A tryptophan in a loop gives this binding site its character, offering a broad ring to pack against and an NH group that can donate a hydrogen bond. It belongs to a metallopeptidase family protein from a Verrucomicrobiota bacterium, approached here by a 64-residue, two-helix minibinder. Every structure and outcome below reflects how a computer model sees the interface, and none is a laboratory measurement.

Target sequence: MGAGCSFKAHGKLMIDWEELAQSEVLQIQNELPKSIRSRAMEVPVFFDWARNGRASSWLGVFEGCSLLAGTPAFPNELPRITLFVDNLAKAANYERVAFLREVRTTYLHELGHYLGWDERQIANIGLA

Starting binder: MKLTKKEYEYLDKALEEADFLRELVNSDEFEYFPYKDELIKDINELMEFLLKIFMSSDKYESEQ

In silico complex, binder last:
């Protein structure tokens, strides 16, 4: 349910994939155990559209220093997660439940990078 | 299988303590500790397993 009140007015009953992704990330963060949630809240999450860009197949990306890499010295080292809403919707065949699952899997995957886990460890928590 | 309230509370506490220990080991106080990386790796594996326990709840897909 889109409780975003961010003034994204749609004249038709269409799915606002960005608002849905924002809402799902907030729900995921609230579902995390408190200690992990505190770490997750250190990382801003951006929602973008990759449709004409270089990342035509990317669902999400983590950029910047992980939690174990030390204090960022430059702006490009600040930790951040970007979710590519168009690719997530496409991967879900534009189906709402599948989209929420894709958002969940992708967000937790990128969060795993911040938490200092390698690809094997991230896969082991069911984010493959 | 859902965690009991006590299991949830204690495992979340364990995650918190592991995170704190990992932070201490990752600090400059352990810069020349010969097992620093191995210890951090082991703590990471514990934290991963604990998080996997929380992630195995049906909450994500049963909400809809």
């Amino acid at each position: 349910m889109g409780a975003g009140c961010s003034f994204k007015a749609h004249g038709k009953l269409m799915i606002d994939w960005e608002e849905l992704a924002q809402s799902e990330v907030l729900q995921i963060q609230n579902e995390l155990p408190k200690s992990i949630r505190s770490r997750a809240m250190e990382v801003p999450v951006f929602f973008d559209w990759a449709r004409n860009g270089r990342a035509s197949s990317w669902l999400g990306v983590f950029e910047g220093c992980s939690l174990l890499a030390g204090t960022p010295a430059f702006p490009n080292e600040l930790p951040r997660i970007t979710l590519f809403v168009d690719n997530l919707a496409k991967a879900a065949n534009y189906e709402r439940v599948a989209f929420l699952r894709e958002v969940r899997t992708t967000y937790l995957h990128e969060l795993g990078h911040y938490l200092g886990w390698d690809e094997r460890q991230i896969a082991n928590i069911g984010l493959a | 299988m859902k965690l009991t309230k006590k299991e949830y509370e204690y495992l979340d506490k364990a995650l918190e303590e592991a995170d704190f220990l990992r932070e201490l080991v990752n600090s400059d106080e352990f810069e020349y500790f010969p097992y620093k990386d191995e210890l951090i790796k082991d703590i990471n594996e514990l934290m991963e397993f604990l998080l996997k326990i929380f992630m195995s709840s049906d909450k994500y897909e049963s909400e809809q």

The binder's first helix runs past the target's Pro33, Ser35, Arg39 and Leu68, while its second faces that tryptophan, Trp117, along with Gln121 and Ile125. Mutations are always in the binder, and each mutant is compared with the working design, the best so far.

What do p.Lys41Glu and p.Glu45Asp do to the starting binder? Lys41 has no stable contact, and Glu45 only grazes the target's Gln121.

Result: The pair is predicted to boost binding and becomes the working design. Both new side chains form salt bridges with the target's Arg120 and hydrogen bond to Gln121. Matching that positive charge probably outweighs placing Glu41 near the target's negative Asp118.

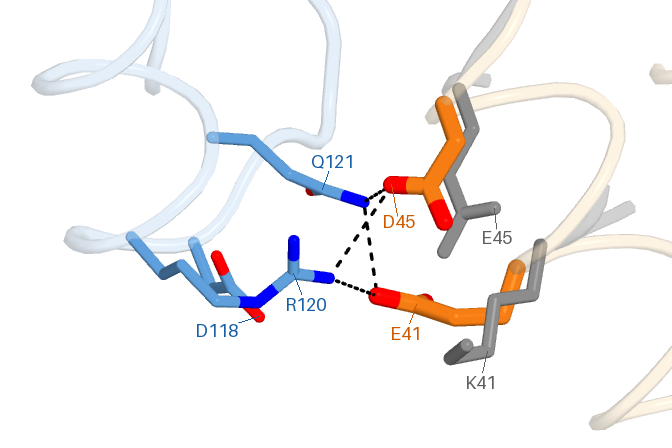
p.Lys41Glu and p.Glu45Asp by the target's Asp118, Arg120 and Gln121, with old side chains gray, new ones orange and target residues blue. Here and below, any dashes link polar atoms that lie close in one sampled model; some don't hold up in repeat predictions, and the text doesn't count them.

How does the design respond to p.Glu48Thr, p.Lys52Ser and p.Ser62Lys? Glu48 lies against the target's Trp117, Gln121 and Asn124, Lys52 rests on Ile125, and Ser62 has no regular partner.

Result: This mutant is predicted to boost binding greatly, and all three mutations are kept. Thr48 packs against Trp117, Gln121 and Ile125, while Ser52 hardly touches the target and Lys62 makes no lasting contact. The binder's Asn44 gains a hydrogen bond to Trp117, and Met47 settles against the ring. Shorter side chains may let the helix fit more snugly, though the credit cannot be divided.

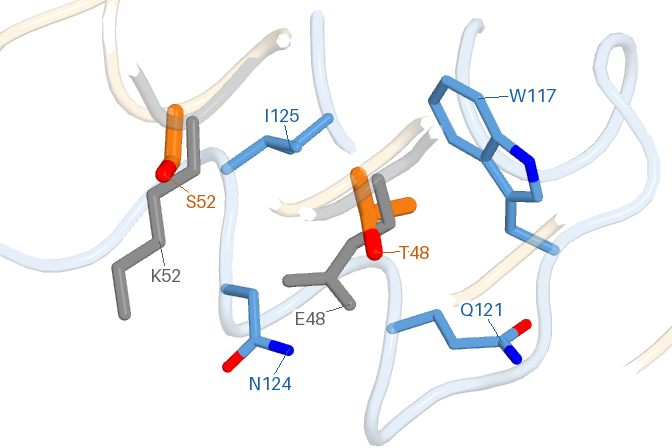
p.Glu48Thr and p.Lys52Ser beside the target's Trp117, Gln121, Asn124 and Ile125.

What about p.Arg22Tyr with p.Glu63Asp? Arg22 leans on the target's Leu68 and hydrogen bonds to the backbone of Leu115. Glu63 has no stable contact.

Result: The change is predicted to diminish binding sharply. Tyr22 still meets Leu68 but loses the backbone bond, and the binder's Asp12 loses its hydrogen bonds to Ser35. With Asp63 also unengaged, position 22 is the likelier cause.

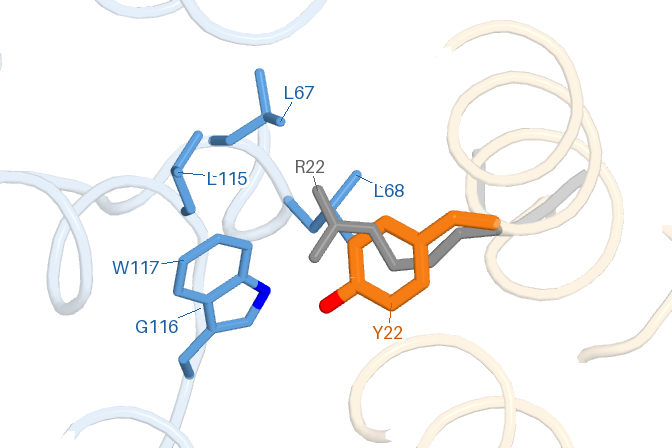
p.Arg22Tyr near the target's Leu67, Leu68, Leu115 and Trp117.

What happens when p.Asn44Val accompanies p.Glu63Asp? Asn44 both packs against the target's Trp117 and hydrogen bonds to it, whereas Glu63 is free.

Result: The mutant is predicted to diminish binding heavily, and no reliable pose emerges. Valine lacks asparagine's polar amide, which may matter beside Trp117, but there are no contacts to test that idea.

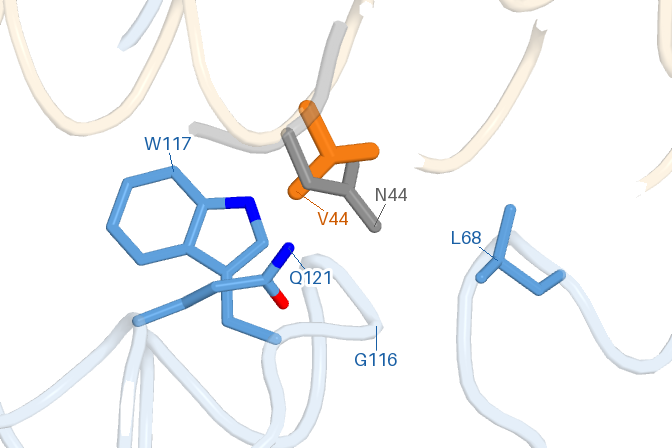
p.Asn44Val with the target's Leu68, Gly116, Trp117 and Gln121.

How does p.Arg22Tyr fare alongside p.Tyr60His? Arg22 touches the target's Leu68 and the Leu115 backbone, and Tyr60 has no steady partner in the working design.

Result: This combination, too, is predicted to diminish binding greatly. Tyr22 packs against Leu67 and Leu68, and His60 stays unengaged. The bonds to Leu115 and Ser35 vanish again, strengthening the suspicion that hydrophobic contact cannot replace arginine's long reach to the backbone.

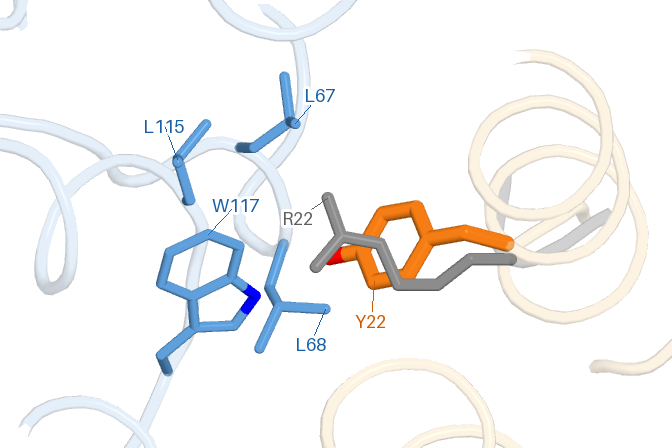
p.Arg22Tyr beside the target's Leu67, Leu68, Leu115 and Trp117.

What follows from p.Leu51His, p.Phe54Tyr and p.Tyr60Glu together? Leu51 sits among the target's Pro33, Trp117 and Ile125, Phe54 rests on Pro33, and Tyr60 is free.

Result: The trio is predicted to diminish binding by a wide margin. His51 keeps Pro33 and Trp117 but loses Ile125, Tyr54 touches Leu32 and Pro33, and Glu60 finds no partner. Adding polar groups to this oily patch is a plausible cost.

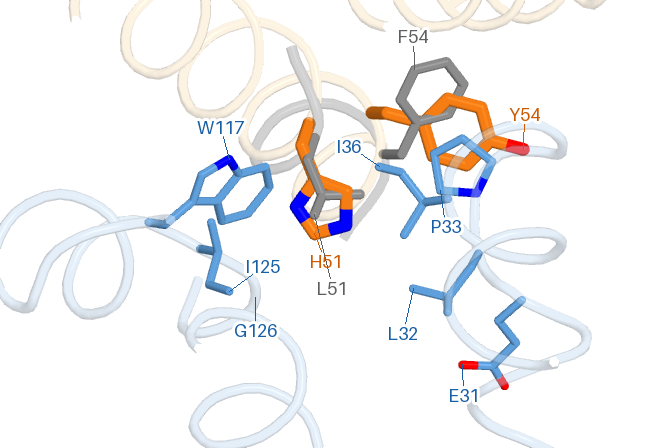
p.Leu51His and p.Phe54Tyr among target residues including Leu32, Pro33, Trp117 and Ile125.

What is the effect of p.Asp45Pro and p.Leu51Glu? Asp45 engages the target's Arg120 and Gln121, while Leu51 packs against Pro33, Trp117 and Ile125.

Result: Together they are predicted to diminish binding severely, and the binder shifts position. Pro45 makes no lasting contact. Glu51 hydrogen bonds to Trp117 and now lies against Ile36 and Leu115. A helix-disrupting proline and a charge among hydrophobic residues could each be responsible.

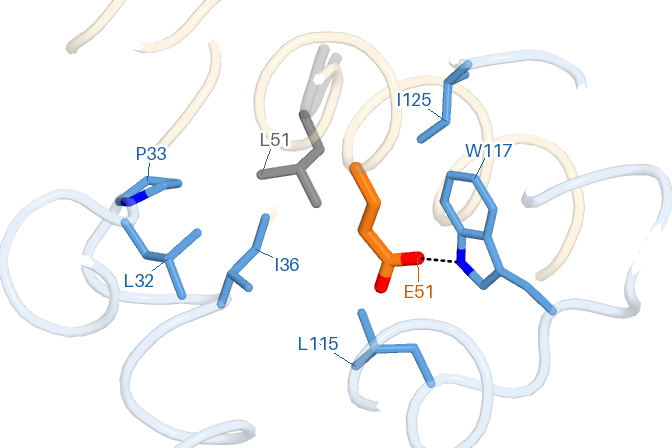
p.Leu51Glu with the target's Pro33, Ile36, Leu115, Trp117 and Ile125.

Where do p.Leu51Arg, p.Phe54Tyr and p.Glu63Ala lead? Leu51 and Phe54 share the target's Pro33, Leu51 also reaches Trp117 and Ile125, and Glu63 has no regular partner.

Result: These mutations are predicted to diminish binding drastically, leaving the binder's placement uncertain. Like histidine and glutamate, arginine probably suits the hydrophobic surroundings of position 51 poorly, although none was tried alone.

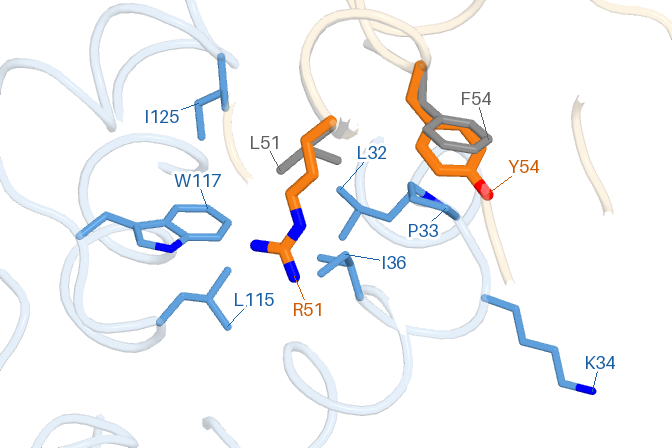
p.Leu51Arg and p.Phe54Tyr laid onto the working design's pose, near the target's Pro33, Trp117 and Ile125.

What comes of pairing p.Asp19Lys with p.Phe54Ile? Asp19 forms a salt bridge with the target's Arg39, and Phe54 lies on Pro33.

Result: The pairing is predicted to diminish binding strongly, with no dependable pose. Lysine would turn attraction to Arg39 into repulsion, and isoleucine removes a flat ring from Pro33. Either could contribute.

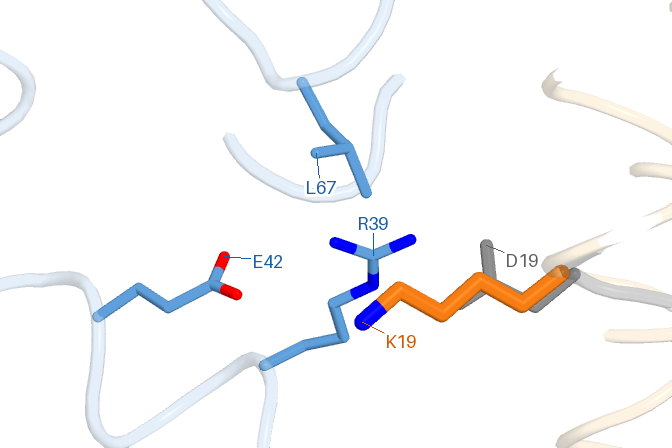
p.Asp19Lys laid onto the working design's pose, near the target's Arg39, Glu42 and Leu67.

How do p.Glu41Thr and p.Thr48Tyr affect the second helix? Glu41 pairs with the target's Arg120 and Gln121, close to Asp118. Thr48 sits against Trp117, Gln121 and Ile125.

Result: They are predicted to diminish binding substantially. Thr41 gives up the salt bridge and only brushes Gln121. Tyr48 adds a hydrogen bond to the Asn124 backbone, but the binder's Asn44 loses its bond to Trp117, Met47 leaves the ring and Leu51 leaves Ile125. The bulky tyrosine may be displacing its neighbors.

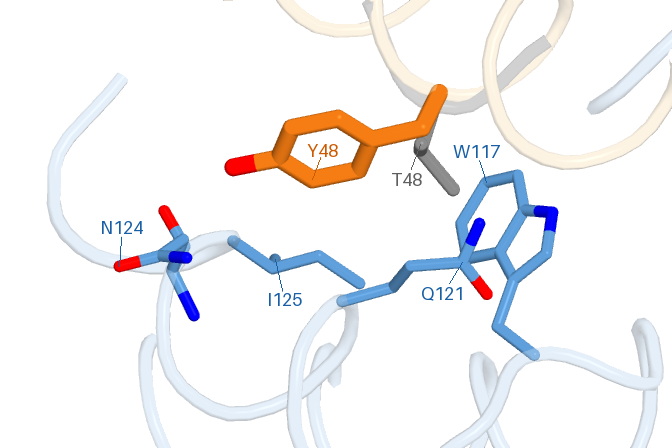
p.Thr48Tyr against the target's Trp117, Gln121, Asn124 and Ile125.

What about p.Tyr8Ile plus p.Asn44Lys? Tyr8 skims the target's Leu32, Pro33 and Lys34, while Asn44 packs and hydrogen bonds with Trp117.

Result: This mutant is predicted to diminish binding considerably. Ile8 loses steady contact. Lys44 packs against Trp117 and Gln121, but its hydrogen bond goes to the Gly116 backbone. Taken with the valine mutant, this suggests that a compact, neutral, polar side chain fits position 44 best.

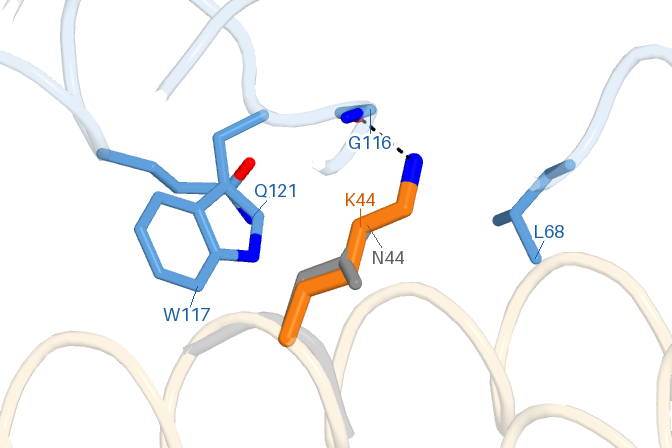
p.Asn44Lys near the target's Leu68, Gly116, Trp117 and Gln121.

What do p.Arg22Phe and p.Thr48Val bring? Arg22 contacts the target's Leu68 and the Leu115 backbone, and Thr48 contacts Trp117, Gln121 and Ile125.

Result: The two are predicted to diminish binding, though less steeply than the earlier setbacks. Phe22 packs against Leu67 and Leu68 without the backbone bond, and the binder's Asp12 again loses its bonds to Ser35. Val48, shaped much like threonine, keeps its partners and adds Asn124, so position 22 seems the likelier culprit.

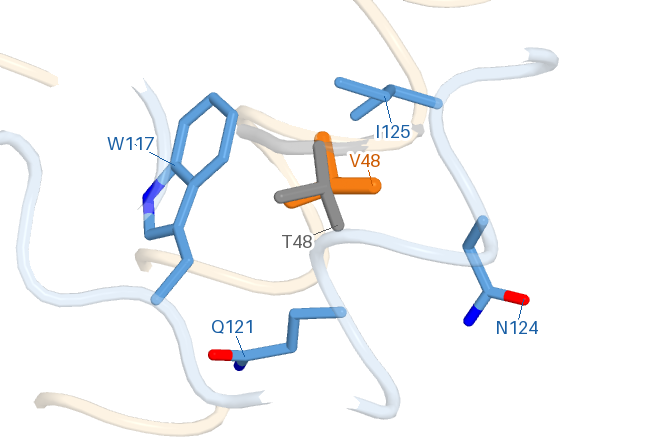
p.Thr48Val beside the target's Trp117, Gln121, Asn124 and Ile125.

How does the interface take p.Thr48Asn and p.Tyr60Ala? Thr48 rests against the target's Trp117, Gln121 and Ile125, and Tyr60 has no stable contact.

Result: The mutant is predicted to diminish binding steeply. Asn48 hydrogen bonds to Asn124 and the Gln121 backbone but loses Ile125, while Ala60 remains unengaged. The binder's Met47 packing and Asn44 hydrogen bond at Trp117 also disappear. The new polar bonds apparently cannot make up for the poorer fit.

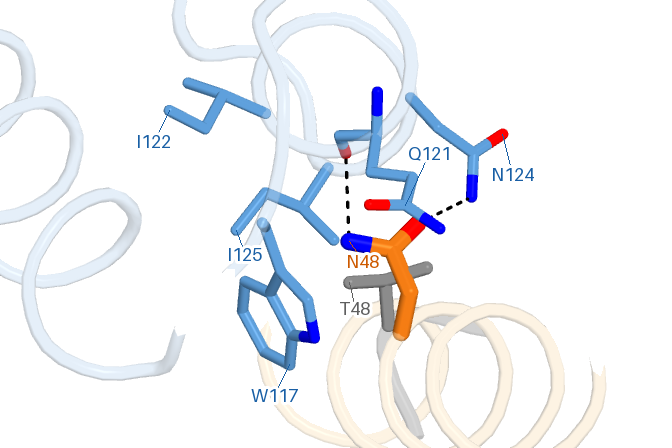
p.Thr48Asn with the target's Trp117, Gln121, Asn124 and Ile125.

What happens with p.Met47Gln and p.Asp58Lys? Met47 lies against the target's Trp117, and Asp58 has no regular partner.

Result: This pair is predicted to boost binding and joins the working design. Gln47 keeps the packing and hydrogen bonds to Trp117, taking over that role from the binder's Asn44. Lys58 only grazes the target's Glu31, but the binder's Lys62 now forms a salt bridge with it, despite sitting near the target's positive Arg104. Both the amide and the better charge match may help.

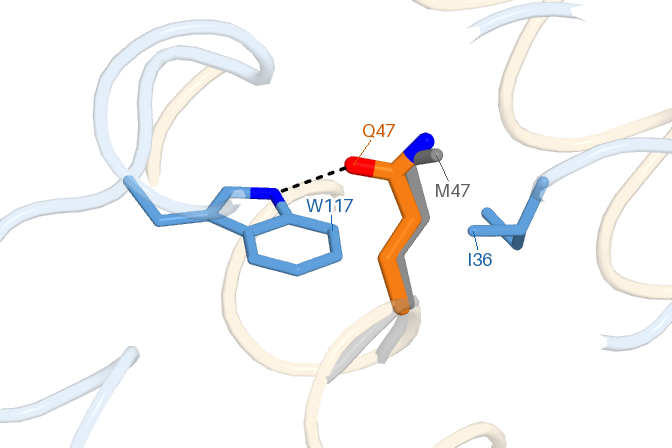
p.Met47Gln beside the target's Ile36 and Trp117.

What is the outcome of p.Thr48Trp with p.Lys58Arg? Thr48 packs against the target's Trp117, Gln121 and Ile125, and Lys58 lightly touches Glu31.

Result: The change is predicted to diminish binding greatly. Trp48 keeps those partners and hydrogen bonds to the Gln121 backbone, while Arg58 has no lasting contact. On the binder's first helix, Glu16 leaves Ser35 and Arg22 leaves Leu68, suggesting that the large ring disturbs how the whole binder sits.

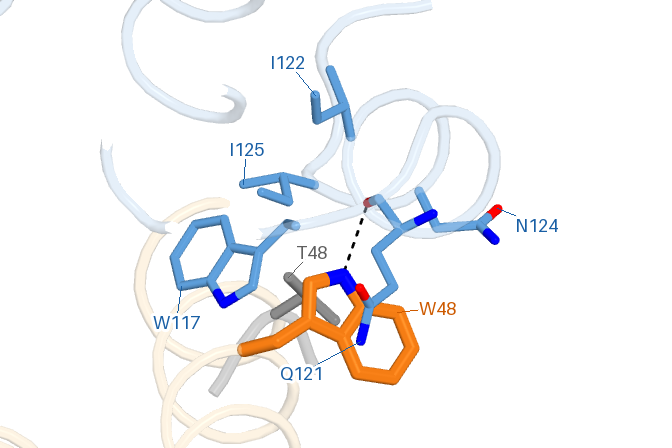
p.Thr48Trp against the target's Trp117, Gln121, Asn124 and Ile125.

How do p.Arg22Ile and p.Phe54Thr play out? Arg22 meets the target's Leu68 and the Leu115 backbone, and Phe54 now covers both Leu32 and Pro33.

Result: These mutations are predicted to diminish binding sharply. Ile22 loses the backbone bond and scarcely reaches Leu68, and Thr54 only brushes Pro33. Both side chains appear too short for their jobs.

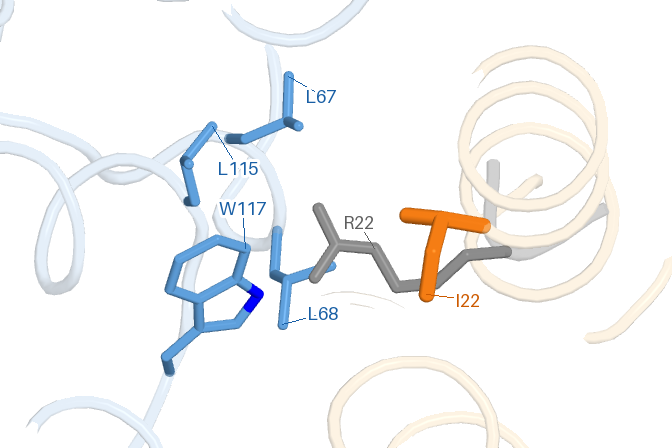
p.Arg22Ile near the target's Leu67, Leu68, Leu115 and Trp117.

The best design overall carries p.Lys41Glu, p.Glu45Asp, p.Met47Gln, p.Glu48Thr, p.Lys52Ser, p.Asp58Lys and p.Ser62Lys. It is predicted to bind far better than the starting binder, with a confidently modelled interface.

Final binder: MKLTKKEYEYLDKALEEADFLRELVNSDEFEYFPYKDELIEDINDLQTFLLSIFMSSKKYEKEQ

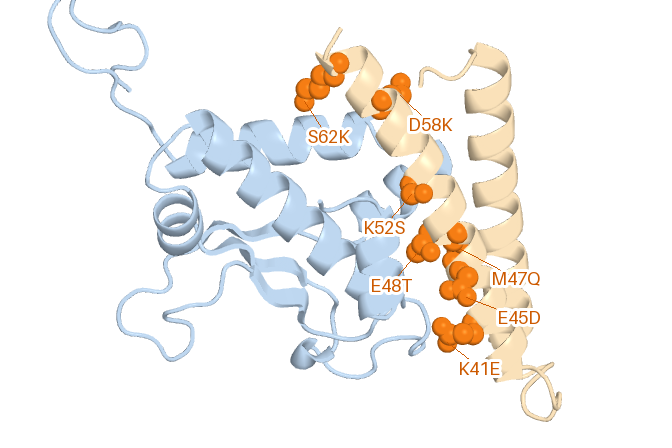
The final complex, with the target pale blue, the binder pale orange and side chains that differ from the start as orange spheres.

So what does this target want? Mutations always came in groups, so preferences at single positions are inferences. Around the target's Trp117, the predictions favor neutral amides at binder positions 44 and 47, a small branched residue such as threonine at 48, and leucine at 51, with phenylalanine at 54 covering the target's Leu32 and Pro33. They also favor matched charges: binder acids at 41 and 45 for the target's Arg120, acids at 19 and 23 for its Arg39, and lysine at 62 for its Glu31. On the binder's first helix, they favor keeping Arg22 and Asp12 for their hydrogen bonds to the target's backbone at Leu115 and at Lys34 and Ser35, respectively.

The predictions argue against polar or charged residues at binder position 51, large rings or asparagine at 48, aromatic or aliphatic replacements at 22, proline at 45 and a positive charge at 19. Above all, they disfavor gaining a new hydrogen bond at the expense of the close packing around the target's Trp117 and Pro33.